# Editing a minibinder against a Paraburkholderia transcriptional regulator

The target is a transcriptional regulator from Paraburkholderia, possibly a single domain of it.

Target sequence: MQTGTPGKPTVLYEAAPGSEDRSSSAYPVFLLGLLATLRHRLDDAQFEDILTETGRRLARENGLPASSDFTSNLADAMAVVDALGAHTEAVPDGDAVMVRNYSCPVAGAVRESPCVCRALAAYFSEATGRPVTEHCLREGRLICQYRIAKA

Starting binder: SDDDEFLRDLAYINRYLAIQALIRAARRAGDRRLVRRLRRILRRKRRAYLRGNLSFRRLLRALRRAVKDVDDPEVQRLYRRIYRKYRGAN

Here is the predicted structure of the unmutated complex.
């Protein structure tokens, strides 16, 4: 059998590191189906409550906000979602910050169910203590955007 | 000068994220020494930022020194992307 390359532990289940693309295709399918089922079973207010709490729960489970400093809290919040496969950047939008995500790991689900973006808006709001609105661009390349009032 | 501080805050955030991406690559490479070193760099630069005295040129130099001899293609590719993106930043 393969003797393995020295220097790194071998992951012995079916997927090697760096091959997440194949395994991640199952999660968007399940997410989309779950959202569709919830959408059909719940009224709009109940559905939005679930999305809001899901986003807030993500922030709390990662210990956010971790400080009283807005800039540090936003950096930490963006680092959490980047660790989940996003590629985010903070850009100015007048006196607010626009958080842009150029690499949405669940882009198919977002295109089919924009409600996922609202859950992430709630996440950023909980993580920073500031109002957040969703401004995703869906024509052409999907760019998920969240406008965060810094004051 | 309030606009300058705001733009400096955003620049700090984006560079912080770049270092975090490098830490994640180091973790995937199993290089625990590099992870610790990058985290020390990140902590020092966060403190310098809070004092209003962050040097982005010194940050890039510290990152280069940390990854110079690291034998992992993903780490090297990511560092080169970071360097190219930020080498001309003000």
């Amino acid at each position: 059998m393969q003797t393995g390359t020295p220097g790194k532990p071998t992951v012995l289940y079916e997927a090697a590191p760096g091959s997440e693309d194949r395994s991640s295709s199952a999660y968007p399918v399940f997410l989309l189906g779950l959202l569709a089922t919830l959408r059909h079973r719940l009224d709009d207010a109940q559905f939005e409550d679930i999305l809001t709490e899901t986003g807030r729960r993500l922030a709390r489970e990662n210990g956010l906000p971790a400080s009283s400093d807005f800039t540090s809290n936003l950096a930490d919040a963006m680092a959490v979602v980047d660790a989940l496969g996003a590629h985010t950047e903070a850009v100015p939008d007048g006196d607010a910050v626009m958080v842009r995500n150029y690499s949405c790991p669940v882009a198919g689900a977002v295109r089919e169910s924009p409600c996922v973006c609202r859950a992430l808006a709630a996440y950023f709001s909980e993580a920073t203590g500031r109002p957040v609105t969703e401004h995703c661009l869906r024509e052409g390349r999907l760019i998920c955007q969240y406008r965060i009032a810094k004051a | 000068s309030d606009d300058d501080e705001f733009l400096r805050d955003l620049a700090y955030i984006n560079r912080y994220l770049a270092i975090q991406a490098l830490i994640r690559a180091a973790r995937r490479a199993g290089d625990r020494r590099l992870v610790r070193r990058l985290r020390r760099i990140l902590r020092r630069k966060r403190r310098a930022y809070l004092r209003g005295n962050l040097s982005f040129r010194r940050l890039l130099r510290a990152l280069r020194r940390a990854v110079k001899d690291v034998d992992d293609p993903e780490v090297q590719r990511l560092y080169r992307r970071i360097y190219r993106k930020y080498r001309g930043a003000n």

All structures and outcomes here are computed predictions, and none has been tested experimentally.

## Along the binder's first helix

Round 1 changed binder Ile13 to Thr and Ala29 to His, with a strongly negative predicted effect relative to the starting design. Ile13 had nestled among target Thr71, Leu74, Ala75, Met78 and Ala90, whereas the smaller, more polar threonine reached only Ala75. His29 lost alanine's faint contact with target Lys8. The binder shifted, and its Tyr12 and Tyr16 let go of the target, plausibly because a hydrophobic anchor had weakened.

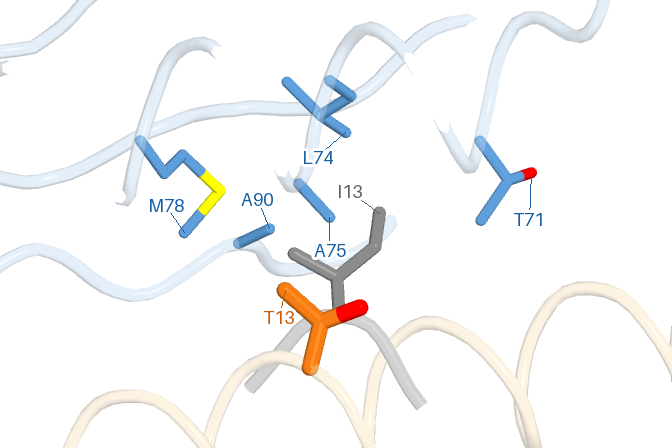
Binder Ile13 to Thr near target Thr71, Leu74, Ala75, Met78 and Ala90, with the old side chain gray, the new one orange and target residues blue. Only one of the repeated predictions is pictured each time, with dashes for its possible hydrogen bonds; the text follows the consensus of the predictions, so the two can differ.

In round 2, binder Arg24 to Lys and Ala29 to Gln also had a large negative predicted effect. Arg24 had lain against target Asp82 and Ala83. Lysine keeps the charge with less reach, but the variant could not be placed reliably, so contacts cannot say which edit mattered. The starting design remained the running best.

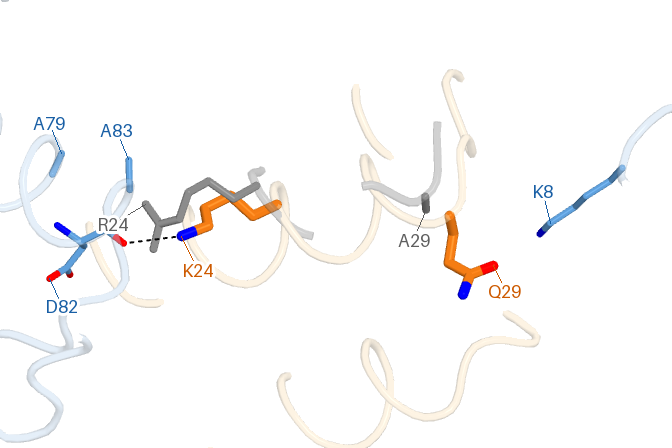
Binder Arg24 to Lys and Ala29 to Gln, with target Lys8, Ala79, Asp82 and Ala83.

## Around target Thr71 and Asp76

Round 3 changed Tyr49 to Trp and Leu50 to Glu in the binder's second helix, and the predicted effect was positive. Tryptophan rested on target Thr71 as tyrosine had, while Glu50 gave up leucine's glancing contacts with target Asp69 and Ser72. A broader ring may cover Thr71 better, or glutamate may suit a position facing solvent. Both edits entered the running best.

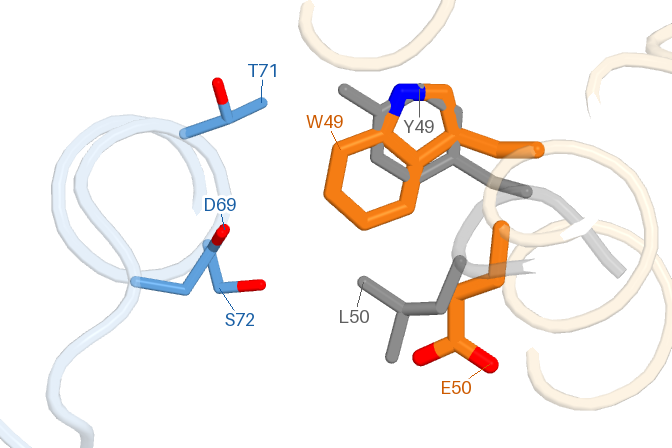
Binder Tyr49 to Trp and Leu50 to Glu, with target Asp69, Thr71 and Ser72.

Round 4 combined binder Phe6 to Tyr, Ile13 to Tyr and Arg24 to Glu. The predicted effect was sharply negative, and no dependable binding arrangement emerged. Tyrosine may have been too bulky for Ile13's site, and glutamate would bring a negative charge near target Asp82. Phe6, which had met target Pro92, Val97 and Lys150, also acquired a polar hydroxyl.

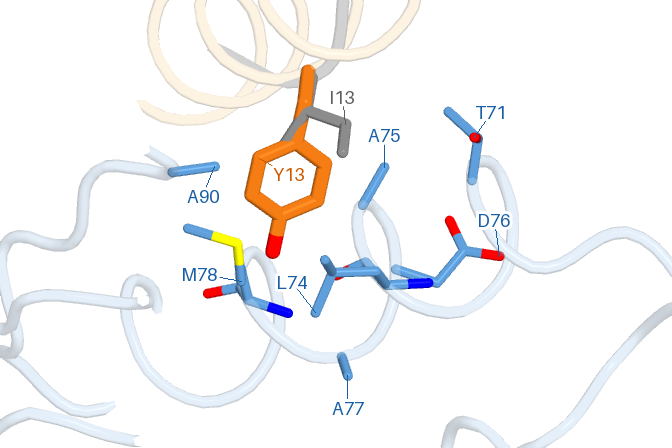
Binder Ile13 to Tyr, overlaid on the earlier pose, near target Thr71, Leu74, Ala75, Met78 and Ala90.

For round 5, binder Tyr16 to Lys, Lys45 to His and Gly88 to Asn, the predicted effect was positive. Tyr16 had leaned on target Ala75 and hydrogen-bonded to Asp76; lysine formed a salt bridge with that aspartate instead. Positions 45 and 88 had no lasting target contact before or after, making the charge pair the likeliest explanation, though it was not isolated. Binder Leu10 also gained contact with target Ala90, and binder Arg81 with target His87, while binder Arg46 lost a hydrogen bond to target Ser72. All three edits were carried forward into the running best.

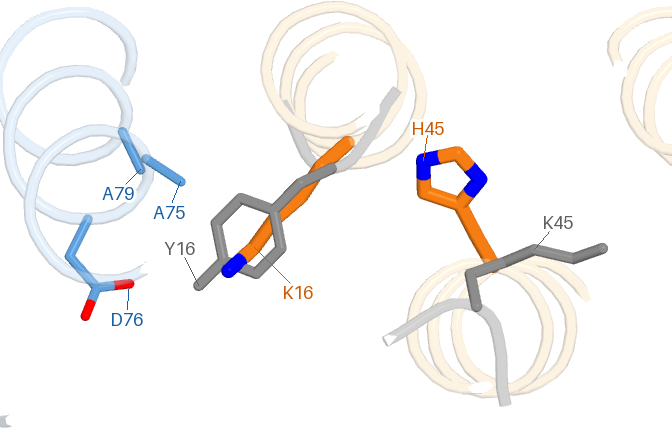
Binder Tyr16 to Lys and Lys45 to His, with target Ala75, Asp76 and Ala79.

## The surface around target Met78

Round 6 paired binder Leu17 to Tyr with Arg81 to Gly, for a strongly negative predicted effect. Leu17 had sat against target Met78 and Ala79, where a rigid ring may not fit. Glycine removed the side chain that met target His87 and could loosen the binder's fourth helix. The variant's placement was uncertain.

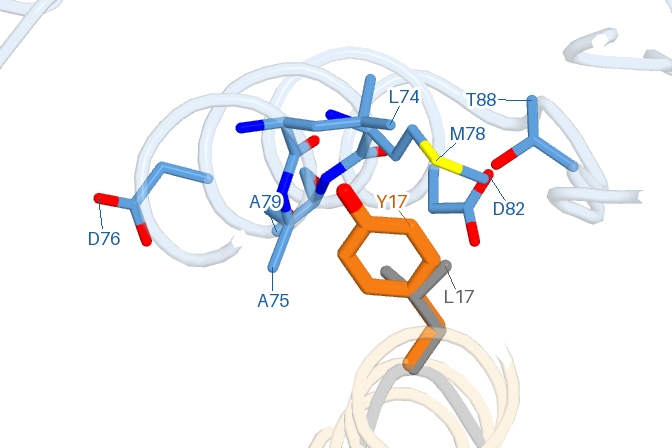
Binder Leu17 to Tyr, overlaid on the earlier pose, near target Ala75, Met78, Ala79 and Asp82.

With binder Leu17 to Val and Arg24 to Lys in round 7, the predicted effect was negative. Valine kept target Met78 but traded Ala79 for Ala75 and Asp82, and Lys24 retained only target Ala83. Binder Gln20 picked up target Ala79, yet binder Phe6 lost target Lys150 and binder Asp9 lost its hydrogen bond to target Thr71. The shorter side chains seemingly seated the helix less well.

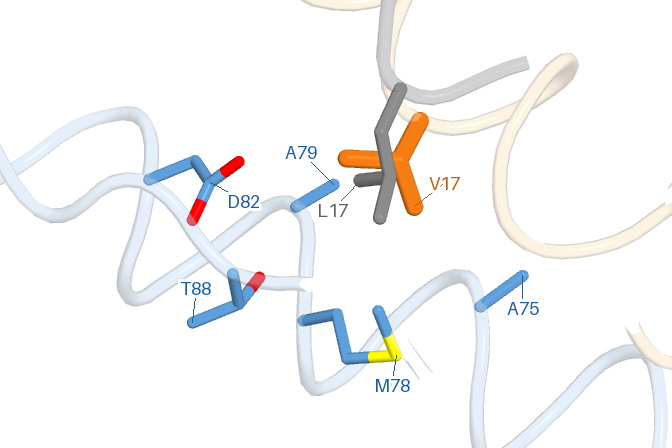
Binder Leu17 to Val, with target Ala75, Met78, Ala79, Asp82 and Thr88.

Round 8 brought binder Asn14 to Leu, Arg27 to Phe and Arg81 to Gly, and a large negative predicted effect. Asn14 had touched target Glu89 and Ala90, hydrogen-bonding to the latter's backbone. Leucine's side chain cannot make that bond, and it ended up against target Ala75 and Met78 in a different pose. Gly81 lost target His87, and position 27 stayed out of contact. The asparagine may help hold the helix in register.

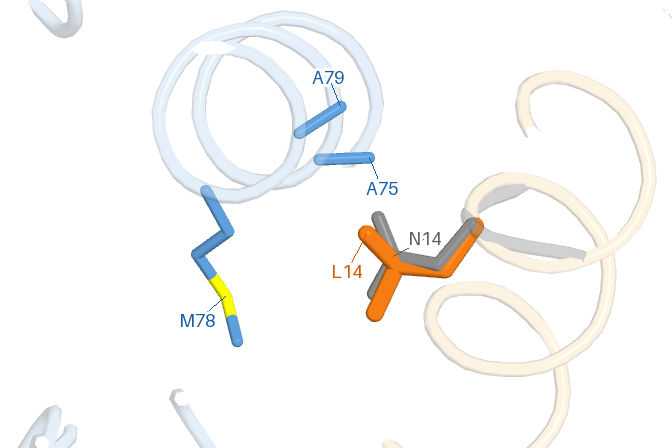
Binder Asn14 to Leu, with the old binder overlaid on the new pose, near target Ala75, Met78 and Ala79.

In round 9, binder Leu17 to Tyr came with Trp49 to Tyr. The predicted effect was again strongly negative, with no reliable placement. The starting design had accommodated Tyr49 against target Thr71, so suspicion falls mainly on the ring at position 17.

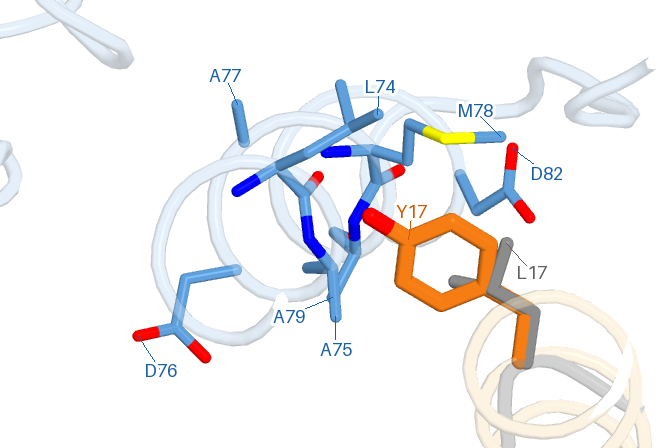
Binder Leu17 to Tyr, superimposed on the earlier pose, near target Leu74, Ala75, Met78, Ala79 and Asp82.

Binder Phe6 to Ile, Ile13 to Pro and Lys85 to His made up round 10, whose predicted effect was heavily negative. The binder found no convincing position. Proline lacks the backbone hydrogen a helix needs and may have distorted the stretch facing target Leu74 and Met78. The other edits removed the ring beside target Pro92 and the lysine paired with target Glu89.

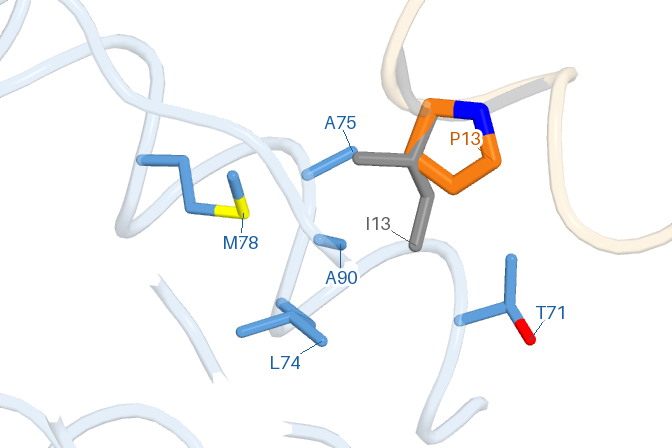
Binder Ile13 to Pro, overlaid on the earlier pose, near target Thr71, Leu74, Ala75, Met78 and Ala90.

Round 11 changed binder Ile13 to Ser, Arg27 to Tyr and Arg81 to Lys, with a large negative predicted effect. In a new pose, serine only grazed target Thr71 and Ala75, losing Leu74 and Met78. Lys81 left target His87 and hydrogen-bonded to the backbone of Asp82, while Tyr27 made no stable contact. As with threonine, a small polar residue apparently could not replace isoleucine's nonpolar bulk.

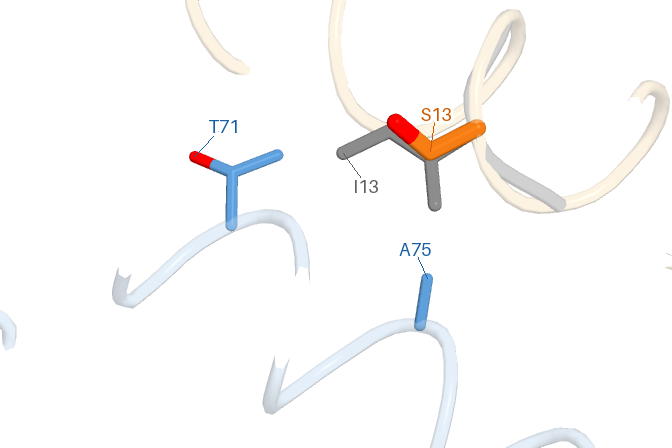
Binder Ile13 to Ser, with the old binder overlaid on the new pose, near target Thr71 and Ala75.

The predicted effect of round 12, binder Leu17 to Phe and Arg81 to Lys, was strongly negative. No trustworthy complex was modelled. Phenylalanine is hydrophobic and lacks tyrosine's hydroxyl, which suggests that shape is what counts beside target Met78 and Ala79, although the edit at position 81 may have contributed.

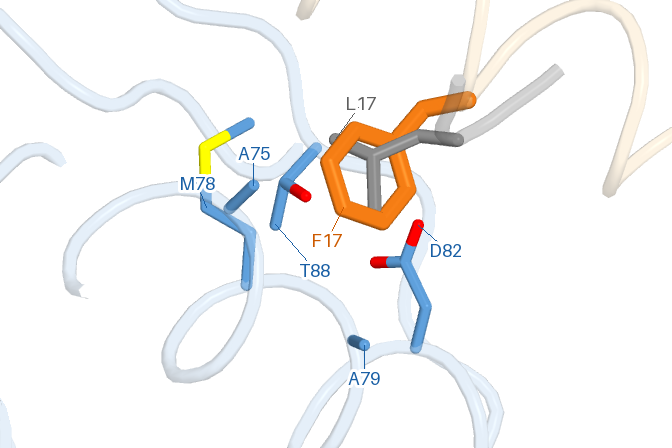
Binder Leu17 to Phe, with target Ala75, Met78, Ala79, Asp82 and Thr88.

Round 13, binder Ile13 to Asn and Leu17 to Lys, produced a severely negative predicted effect and left the pose unresolved. The original residues, a helical turn apart, had jointly covered target Met78. Burying an amide and a charge there would probably cost favorable interactions with water.

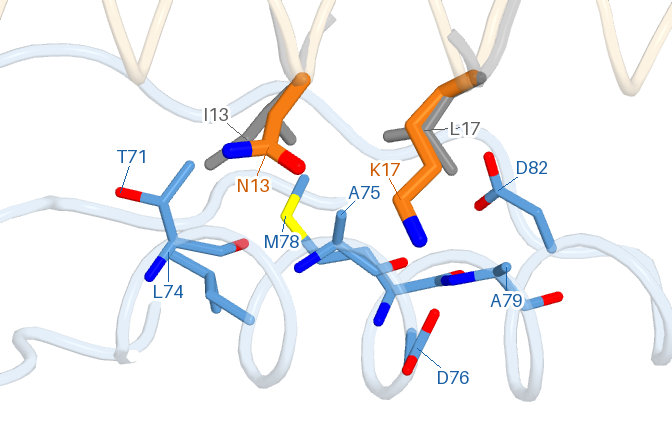
Binder Ile13 to Asn and Leu17 to Lys, overlaid on the earlier pose, near target Leu74, Ala75, Met78 and Ala79.

Round 14 changed binder Ala11 to Asn and Leu17 to Asn, and the predicted effect was strongly negative. Position 11 had no stable target contact in either form. Asn17, roughly leucine's size but polar, merely brushed target Met78, Ala79 and their neighbors, and binder Leu10 lost target Ala90. Size alone seems insufficient here, though asparagine may also have weakened the helix.

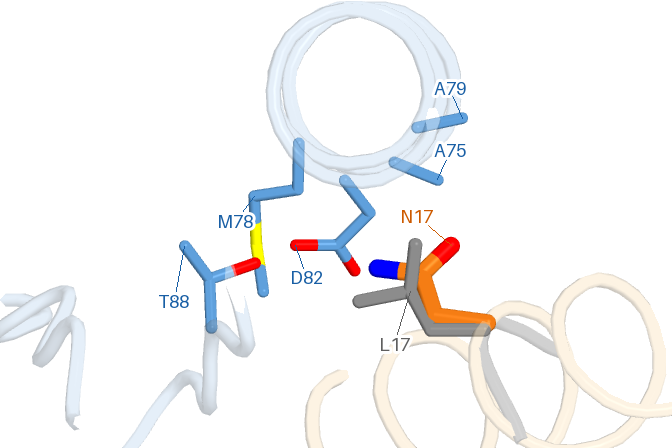
Binder Leu17 to Asn, with target Ala75, Met78, Ala79, Asp82 and Thr88.

## The target's Pro92 patch and neighboring helix

In round 15, binder Phe6 to Asp and Arg81 to Phe had a negative predicted effect. Asp6 formed a salt bridge with target Lys150 but gave up the ring's contacts with Pro92 and Val97. Phe81 met target His87 as arginine had. The new charge pair probably did not repay the lost hydrophobic contact.

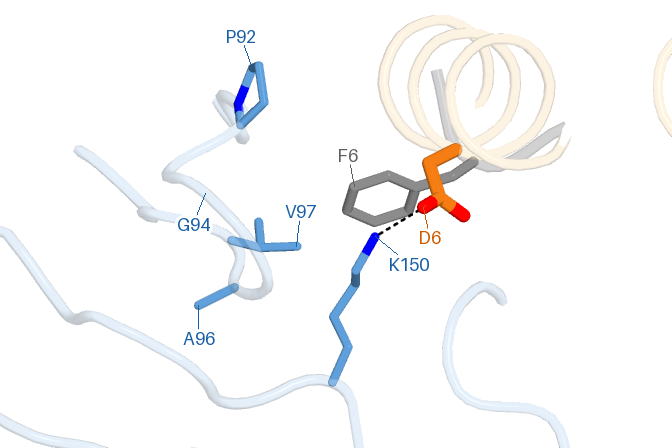
Binder Phe6 to Asp, with target Pro92, Gly94, Ala96, Val97 and Lys150.

Round 16 combined binder Tyr12 to Phe, Leu17 to Ser and Tyr86 to Phe, giving a large negative predicted effect. Phe12 still touched target Thr71, and position 86 stayed clear of the target. Ser17 exchanged contact with target Met78 and Ala79 for a hydrogen bond to Asp82. Binder Lys16 gained a hydrogen bond to target Ser72, but binder Leu7 lost target Pro92 and binder Asp9 lost target Thr71. Polar bonds again seemed a poor substitute for nonpolar contact.

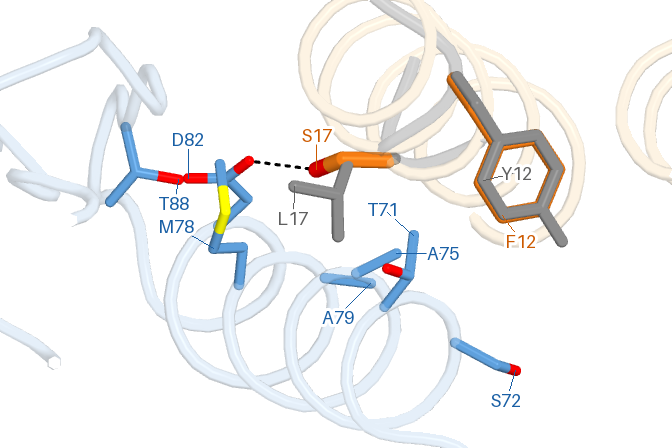
Binder Leu17 to Ser and Tyr12 to Phe, with the old binder overlaid on the new pose, near target Thr71, Met78, Ala79 and Asp82.

## The interface as a whole

The best design overall came from round 5. It carried Tyr16 to Lys, Lys45 to His, Tyr49 to Trp, Leu50 to Glu and Gly88 to Asn, improved on the start in the predictions, and had a confidently modelled interface.

Final binder: SDDDEFLRDLAYINRKLAIQALIRAARRAGDRRLVRRLRRILRRHRRAWERGNLSFRRLLRALRRAVKDVDDPEVQRLYRRIYRKYRNAN

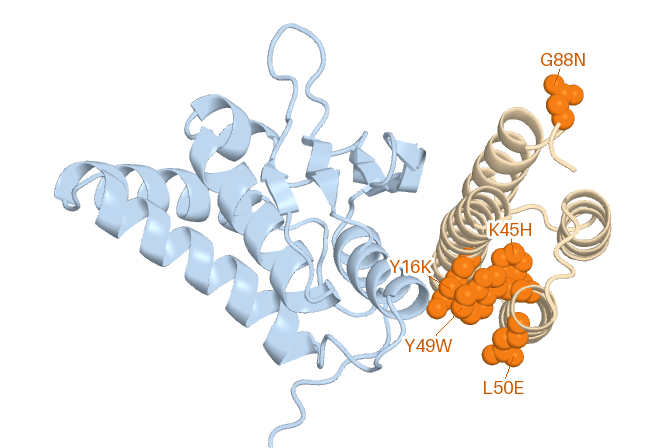
The final complex, with the target pale blue, the binder pale orange and side chains that differ from the start as orange spheres.

Since edits always came in groups, preferences at single positions are inferences. The predictions favor a binder helix with a hydrophobic face: Ile13 and Leu17 over the target surface around Met78, and Phe6, Leu7 and Leu10 around target Pro92. Binder Asn14 supplies a hydrogen bond to the backbone of target Ala90, while binder Asp9, Tyr12 and Trp49 gather around target Thr71.

At the edges, the predictions favor long, positively charged binder side chains: Lys16 paired with target Asp76, Lys85 with target Glu89, and Arg24 lying against target Asp82 and Ala83. They argue against polar or aromatic replacements at binder positions 13 and 17, proline within that helix, and giving up hydrophobic contact to gain a salt bridge or hydrogen bond.